Interviewer: The binder covers a mostly helical surface of a STAS domain-containing protein from Candidatus Marinimicrobia.

The target sequence is MVDFPFSLVKLDDVIVLRIGGYLDRRGIKHLREILLENYADIETPIVVNFSNGEPNSLLVAVFFEILDIRNKDLKKIAFTNLDEPVRRALEATGILSFCTVYVSEAEARGMNR

The starting binder, a 66-residue minibinder, is MSDEYYISLLIPIFSKFYNPKDKTEETLELYFKDLRAIKKEMSIDDFYDLMVIAFERYMEKIDAEQ

What is that surface like?

Designer: Its hydrophobic middle includes Val60, Phe64, Ala92 and Phe98. Arg25, Lys29 and Arg32 form a positively charged edge, while Asp68, Asn71 and Lys72 make another polar stretch. The binder meets it with three helices. All structures and outcomes here come from computation, with no affinity measured. Each mutant of the binder is compared with the parent, the best design so far.

Interviewer: What does Leu28→Ile do in the binder's second helix?

Designer: Predicted affinity decreases. Leu28 rests against target Leu74 and Phe98, and the mutant cannot be placed reliably. Isoleucine is equally hydrophobic but branches nearer the backbone, so shape may matter here.

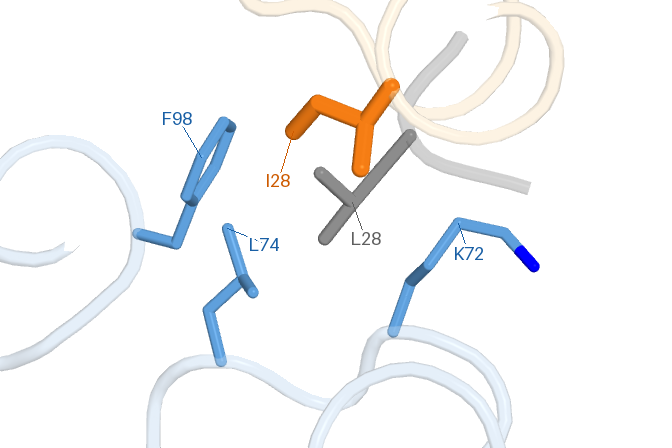
Leu28→Ile near target Lys72, Leu74 and Phe98, with the old side chain gray, the new one orange and target residues blue. These views use one predicted model apiece and draw its polar contacts as dashes; the text goes by what most predictions agree on, which may be fewer bonds.

Interviewer: And Phe14→Tyr, in the first helix?

Designer: That mutant ranks lower. Phe14 touches target Val60 and Phe64. With tyrosine the binding arrangement is uncertain, but a hydroxyl could be costly to bury among those nonpolar groups.

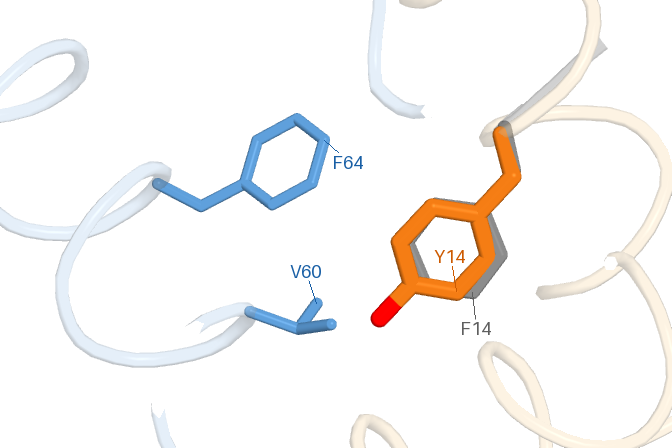
Phe14→Tyr, overlaid on the parent's pose, with target Val60 and Phe64.

Interviewer: How about Met51→Phe in the third helix?

Designer: It is predicted to strengthen binding, and becomes the parent. Methionine reaches only target Phe64, whereas the ring also covers Val60 and Ala61, probably filling this hydrophobic patch more completely. Binder Phe14 loses touch with target Val60, but binder Asp45 gains a salt bridge and a backbone hydrogen bond with target Arg25.

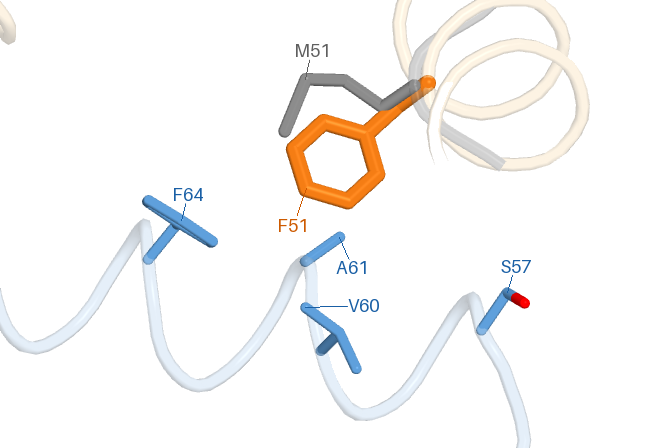
Met51→Phe with target Ser57, Val60, Ala61 and Phe64.

Interviewer: What happens with Glu25→Gln and Tyr48→Trp together?

Designer: The pair ranks lower. Glu25 only grazes target Asn71 and Lys72, while glutamine hydrogen-bonds to their backbone. Tyr48 lies against target Arg25, Ile28, Leu58 and Ala61; tryptophan sits instead by Arg32 and Glu65, hydrogen-bonding to the latter. Binder Asp45 also loses its salt bridge to target Lys29. The new bonds may not repay those losses, though neither mutation can be blamed alone.

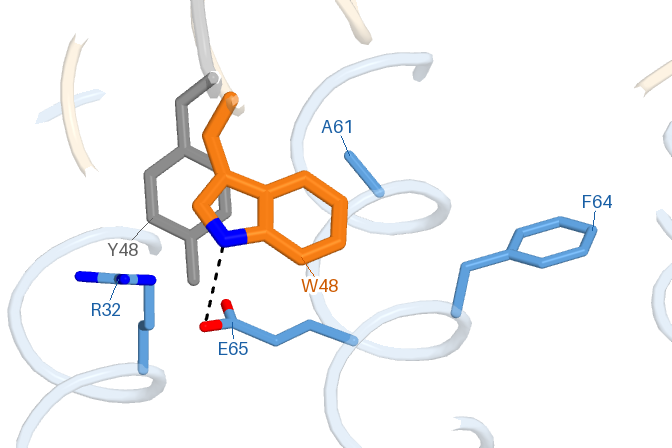
Tyr48→Trp, with the parent overlaid on the mutant's pose, beside target Arg32, Ala61, Phe64 and Glu65.

Interviewer: And Phe32→Glu with Met59→Lys?

Designer: Predicted affinity decreases sharply. In the parent, Phe32 spans target Phe64, Leu67, Asp68 and Asn71, and Met59 touches target Ala92. No dependable model of the mutant complex emerges. Both mutations put charge where a nonpolar side chain was, so either could be responsible.

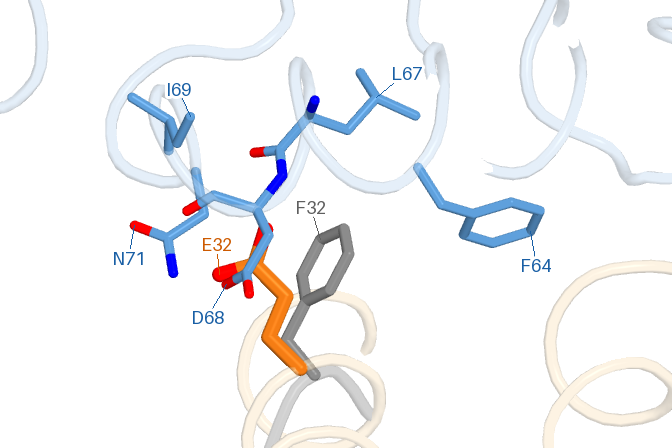
Phe32→Glu, overlaid on the parent's pose, with target Phe64, Leu67, Asp68 and Asn71.

Interviewer: What about Glu25→Lys plus Arg36→Tyr?

Designer: This mutant ranks far lower, and its placement is uncertain. Glu25 has little contact to lose, but Arg36 forms a salt bridge with target Asp68 that tyrosine cannot make. That loss is a plausible cause, although a lysine near target Lys72 could contribute.

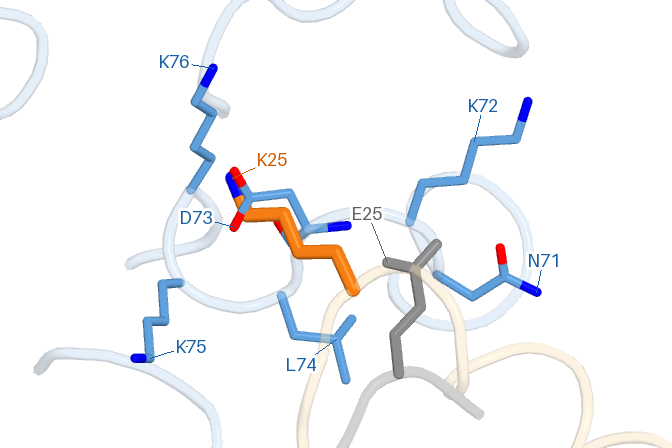
Glu25→Lys, overlaid on the parent's pose, with target Asn71, Lys72, Asp73 and Leu74.

Interviewer: How do Asp49→His and Met59→Gln fare?

Designer: The mutant is predicted to bind much more weakly, with no trustworthy structure to inspect. Asp49 pairs with target Arg25, and histidine lacks its negative charge. Glutamine is also more polar than the methionine beside target Ala92. Either change might hurt.

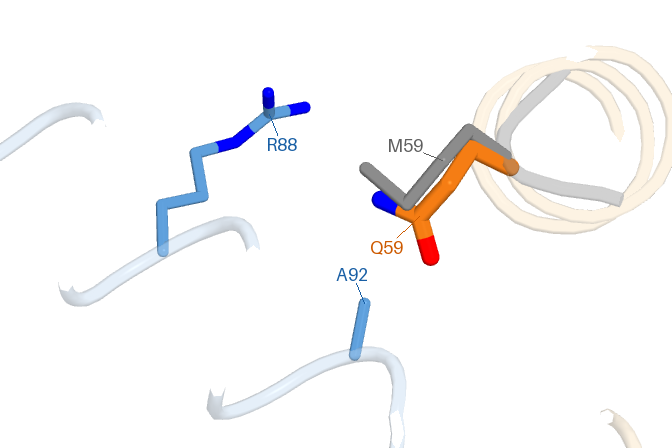
Met59→Gln, overlaid on the parent's pose, with target Arg88 and Ala92.

Interviewer: What of Val52→Asp and Ile62→Leu, both in the third helix?

Designer: Predicted affinity increases, and both are carried forward. Val52 leans on target Ser57 and Leu58, whereas aspartate hydrogen-bonds to Ser57, as binder Glu56 loses its own bond to that serine. Ile62 has no lasting target contact, but leucine reaches target Ala92. The gain could come from the polar pairing, the added nonpolar contact or both.

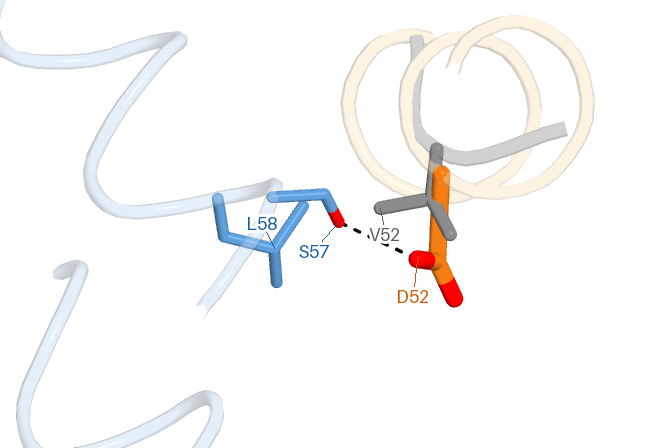
Val52→Asp with target Ser57 and Leu58.

Interviewer: Suppose Tyr48→Trp comes with Tyr18→Lys, in the first helix.

Designer: This combination ranks higher and takes over as parent. Lys18 keeps the tyrosine's contact with target Ala92 but gives up Glu91. Trp48 retains target Arg25, Ile28, Lys29 and Leu58, trading Ala61 for Arg32. A broad ring can lie along the hydrocarbon parts of arginine and lysine. Tryptophan sits differently in the earlier mutant, so its value may depend on context, and Lys18 may deserve credit too.

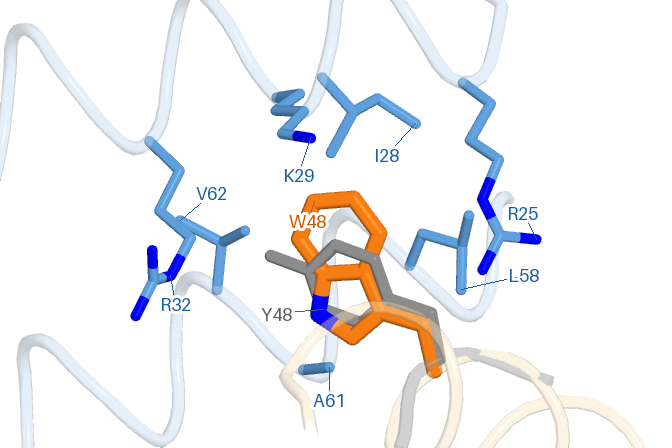
Tyr48→Trp with target Arg25, Ile28, Lys29, Arg32 and Leu58.

Interviewer: And Phe32→Glu alongside Ile44→Phe?

Designer: They are predicted to weaken binding greatly. Glu32 touches target Phe64 and forms a salt bridge with Lys72, but abandons the ring's contacts with target Leu67, Asp68 and Asn71. In the third helix, position 44 switches from target Arg32 to Lys29. Both mutants carrying Glu32 fall steeply, suggesting the ring matters, though each has a second mutation.

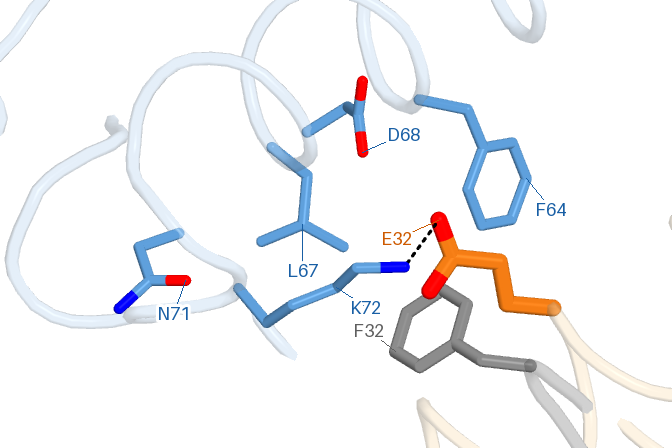
Phe32→Glu with target Phe64, Leu67, Asp68, Asn71 and Lys72.

Interviewer: What comes of Glu25→Leu with Lys39→Asn, both in the second helix?

Designer: The result ranks much lower. Leucine keeps the glutamate's contact with target Lys72 and adds Leu74, while asparagine loses the lysine's faint contact with target Glu65 and Asp68. That hardly explains the drop. Losses elsewhere may matter, including binder Leu35 against target Phe64 and binder Phe55 against target Val60.

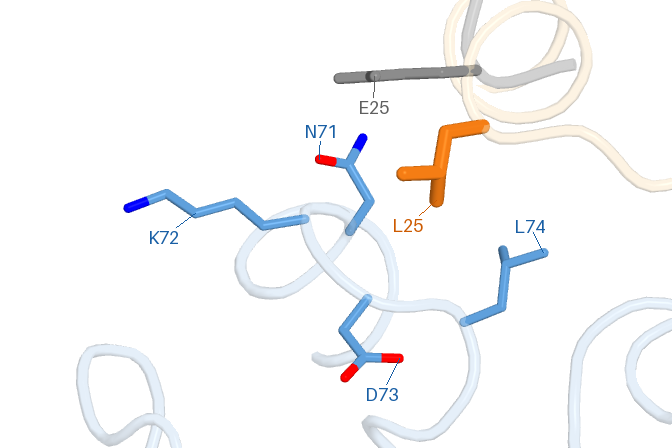
Glu25→Leu with target Asn71, Lys72, Asp73 and Leu74.

Interviewer: How about Phe51→Thr and Leu62→Arg?

Designer: There is a large decrease in predicted affinity. Phe51 covers target Ser57, Val60, Ala61 and Phe64, and threonine holds none of them. Arginine merely brushes target Ala92, where leucine sits snugly. Stripping the hydrophobic middle probably costs a lot, consistent with the earlier gain from Phe51, but Arg62 may share the blame.

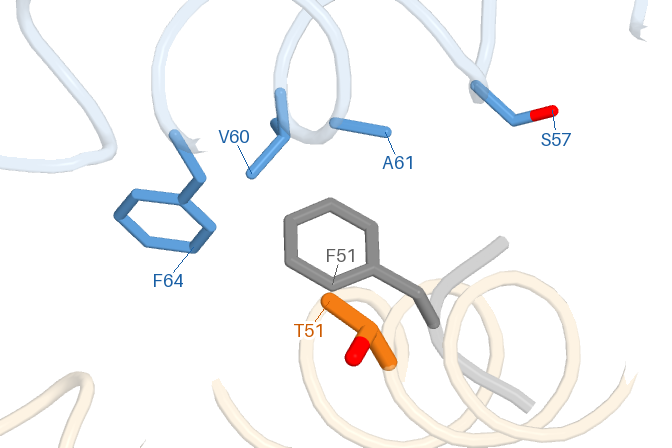
Phe51→Thr with target Ser57, Val60, Ala61 and Phe64.

Interviewer: And Asp45→Ile with Asp63→Asn, at opposite ends of the third helix?

Designer: That mutant is predicted to bind far more weakly. Asp45 forms salt bridges with target Arg25 and Lys29, plus a backbone hydrogen bond with Arg25; isoleucine scarcely reaches Arg25. Asp63 pairs with target Arg88, while asparagine finds no stable partner. Negative charge seems useful opposite these basic residues, though the two losses cannot be separated.

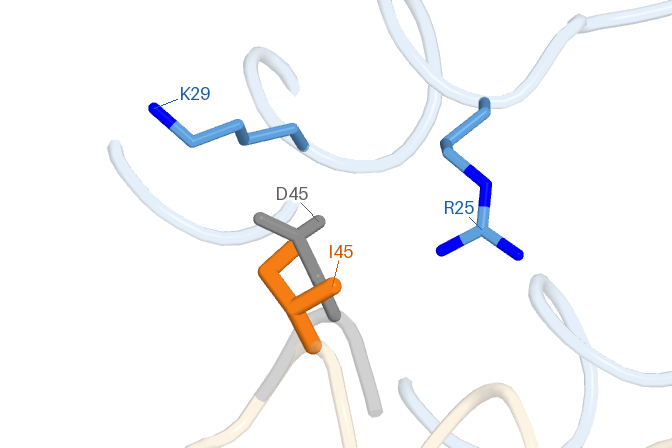
Asp45→Ile with target Arg25 and Lys29.

Interviewer: What does Asp52→Tyr do alone?

Designer: It is predicted to weaken binding substantially. Tyrosine touches target Ser57 and Leu58 but loses the hydrogen bond to Ser57. Binder Ile44 also loses target Arg32, and binder Asp45 its backbone bond with target Arg25. Valine makes similar contacts to tyrosine in earlier parents, so bulk may matter along with the missing bond.

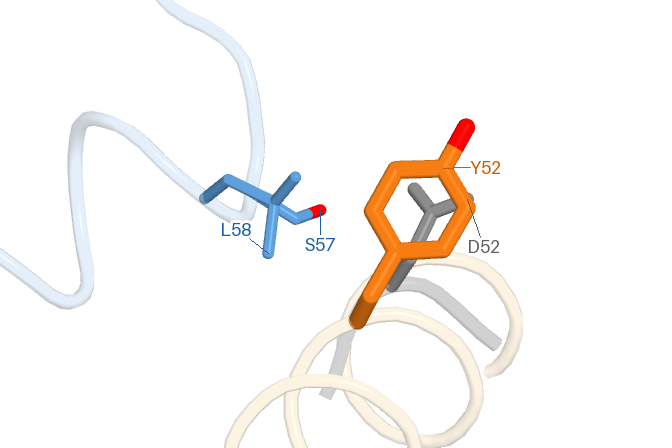
Asp52→Tyr with target Ser57 and Leu58.

Interviewer: And Glu25→Lys combined with Trp48→Glu?

Designer: Predicted affinity decreases. Lys25 stays against target Lys72 and adds a hydrogen bond to its backbone. Glu48 keeps target Leu58 and forms a salt bridge with Arg25, but gives up Ile28, Lys29 and Arg32. Binder Asp45 meanwhile loses its bonds to target Arg25. Glu48 may simply take over an existing partner while sacrificing the ring's coverage, though Lys25 could also contribute.

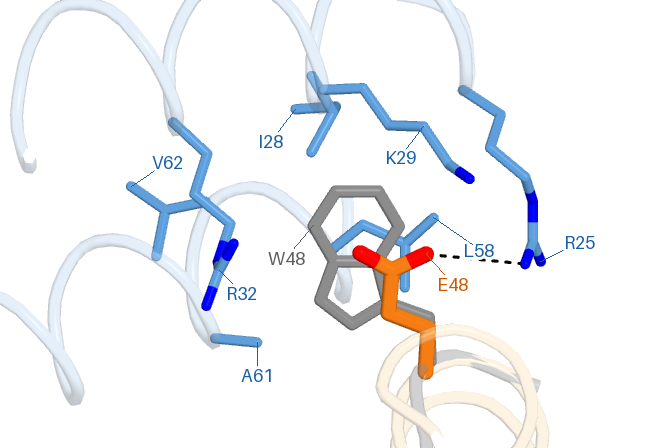
Trp48→Glu with target Arg25, Ile28, Lys29, Arg32 and Leu58.

Interviewer: What about Phe17→Val, in the first helix, with Glu25→Ser?

Designer: The ranking is essentially unchanged, so the parent stays. Position 17 moves from target Phe64 to Gly94 and Phe98. Serine only skims target Asn71, Lys72 and Leu74, where glutamate rests on Lys72. Binder Lys39 gains a salt bridge with target Glu65. Gains and losses may cancel, and Glu25 appears dispensable in this setting.

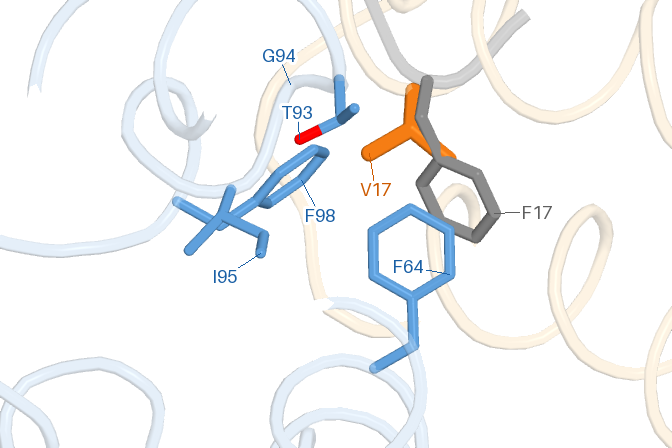
Phe17→Val with target Phe64, Gly94 and Phe98.

Interviewer: How does Ile44→Leu with Phe55→Tyr turn out?

Designer: The mutant is predicted to bind more tightly and becomes the parent. Leu44 touches target Arg32, as isoleucine does. Tyr55, in the third helix, keeps target Ser57 and Thr93 but loses Val60. Neither adds a contact, so the benefit may be indirect: binder Phe14 gains target Thr93, and binder Phe17 gains target Gly94 and a backbone hydrogen bond with Ser97. Which mutation is responsible is unclear.

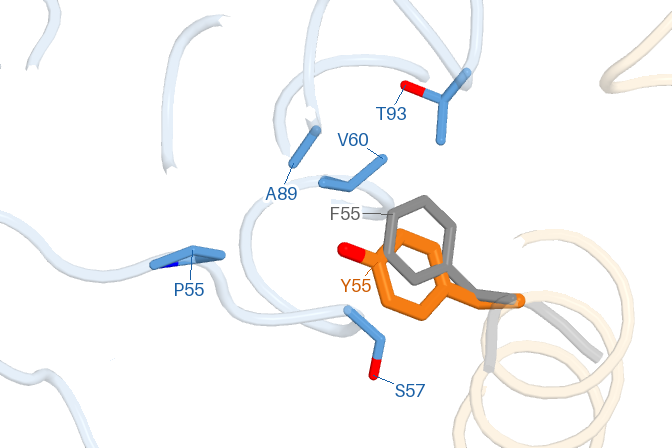
Phe55→Tyr with target Ser57, Val60 and Thr93.

Interviewer: Which design is best overall?

Designer: That last mutant, which ranks far higher than the start and has a confidently predicted interface. It carries Tyr18→Lys, Ile44→Leu, Tyr48→Trp, Met51→Phe, Val52→Asp, Phe55→Tyr and Ile62→Leu.

Its sequence is MSDEYYISLLIPIFSKFKNPKDKTEETLELYFKDLRAIKKEMSLDDFWDLFDIAYERYMEKLDAEQ

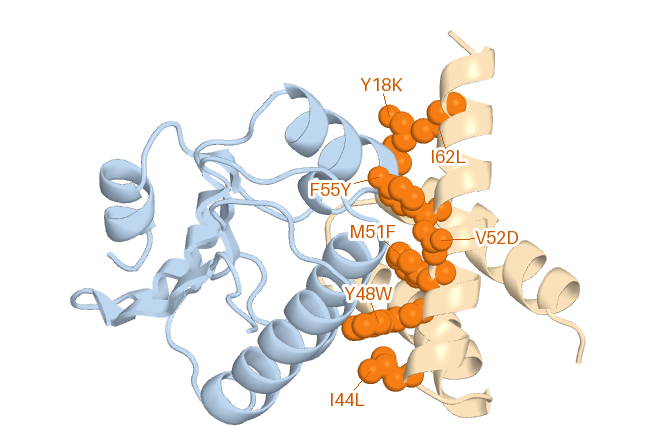
The final complex, with the target pale blue, the binder pale orange and side chains that differ from the start as orange spheres.

Interviewer: So what does this target want from a binder?

Designer: The predictions favor well-fitted hydrophobic side chains in the middle: binder Phe14, Phe32 and Phe51 around target Phe64, and binder Leu28 against target Leu74 and Phe98. Single mutations support Phe14, Leu28 and Phe51 most directly. Binder Met59 and Leu62 give nonpolar cover to target Ala92, and an aromatic ring at binder position 48 suits target Ile28 and its basic neighbours.

At the edges, they favor matching polar groups: binder Asp52 to target Ser57, binder Asp45 and Asp49 to target Arg25 and its positive surroundings, binder Asp63 to target Arg88, and binder Arg36 to target Asp68. Apart from Asp52, that evidence comes from paired mutations.

They argue against isoleucine at binder position 28, tyrosine at 14 or 52, stripping the edge charges, and trading central hydrophobic side chains for polar ones. A new salt bridge or hydrogen bond is no guarantee of higher predicted affinity when broad contact is lost with it.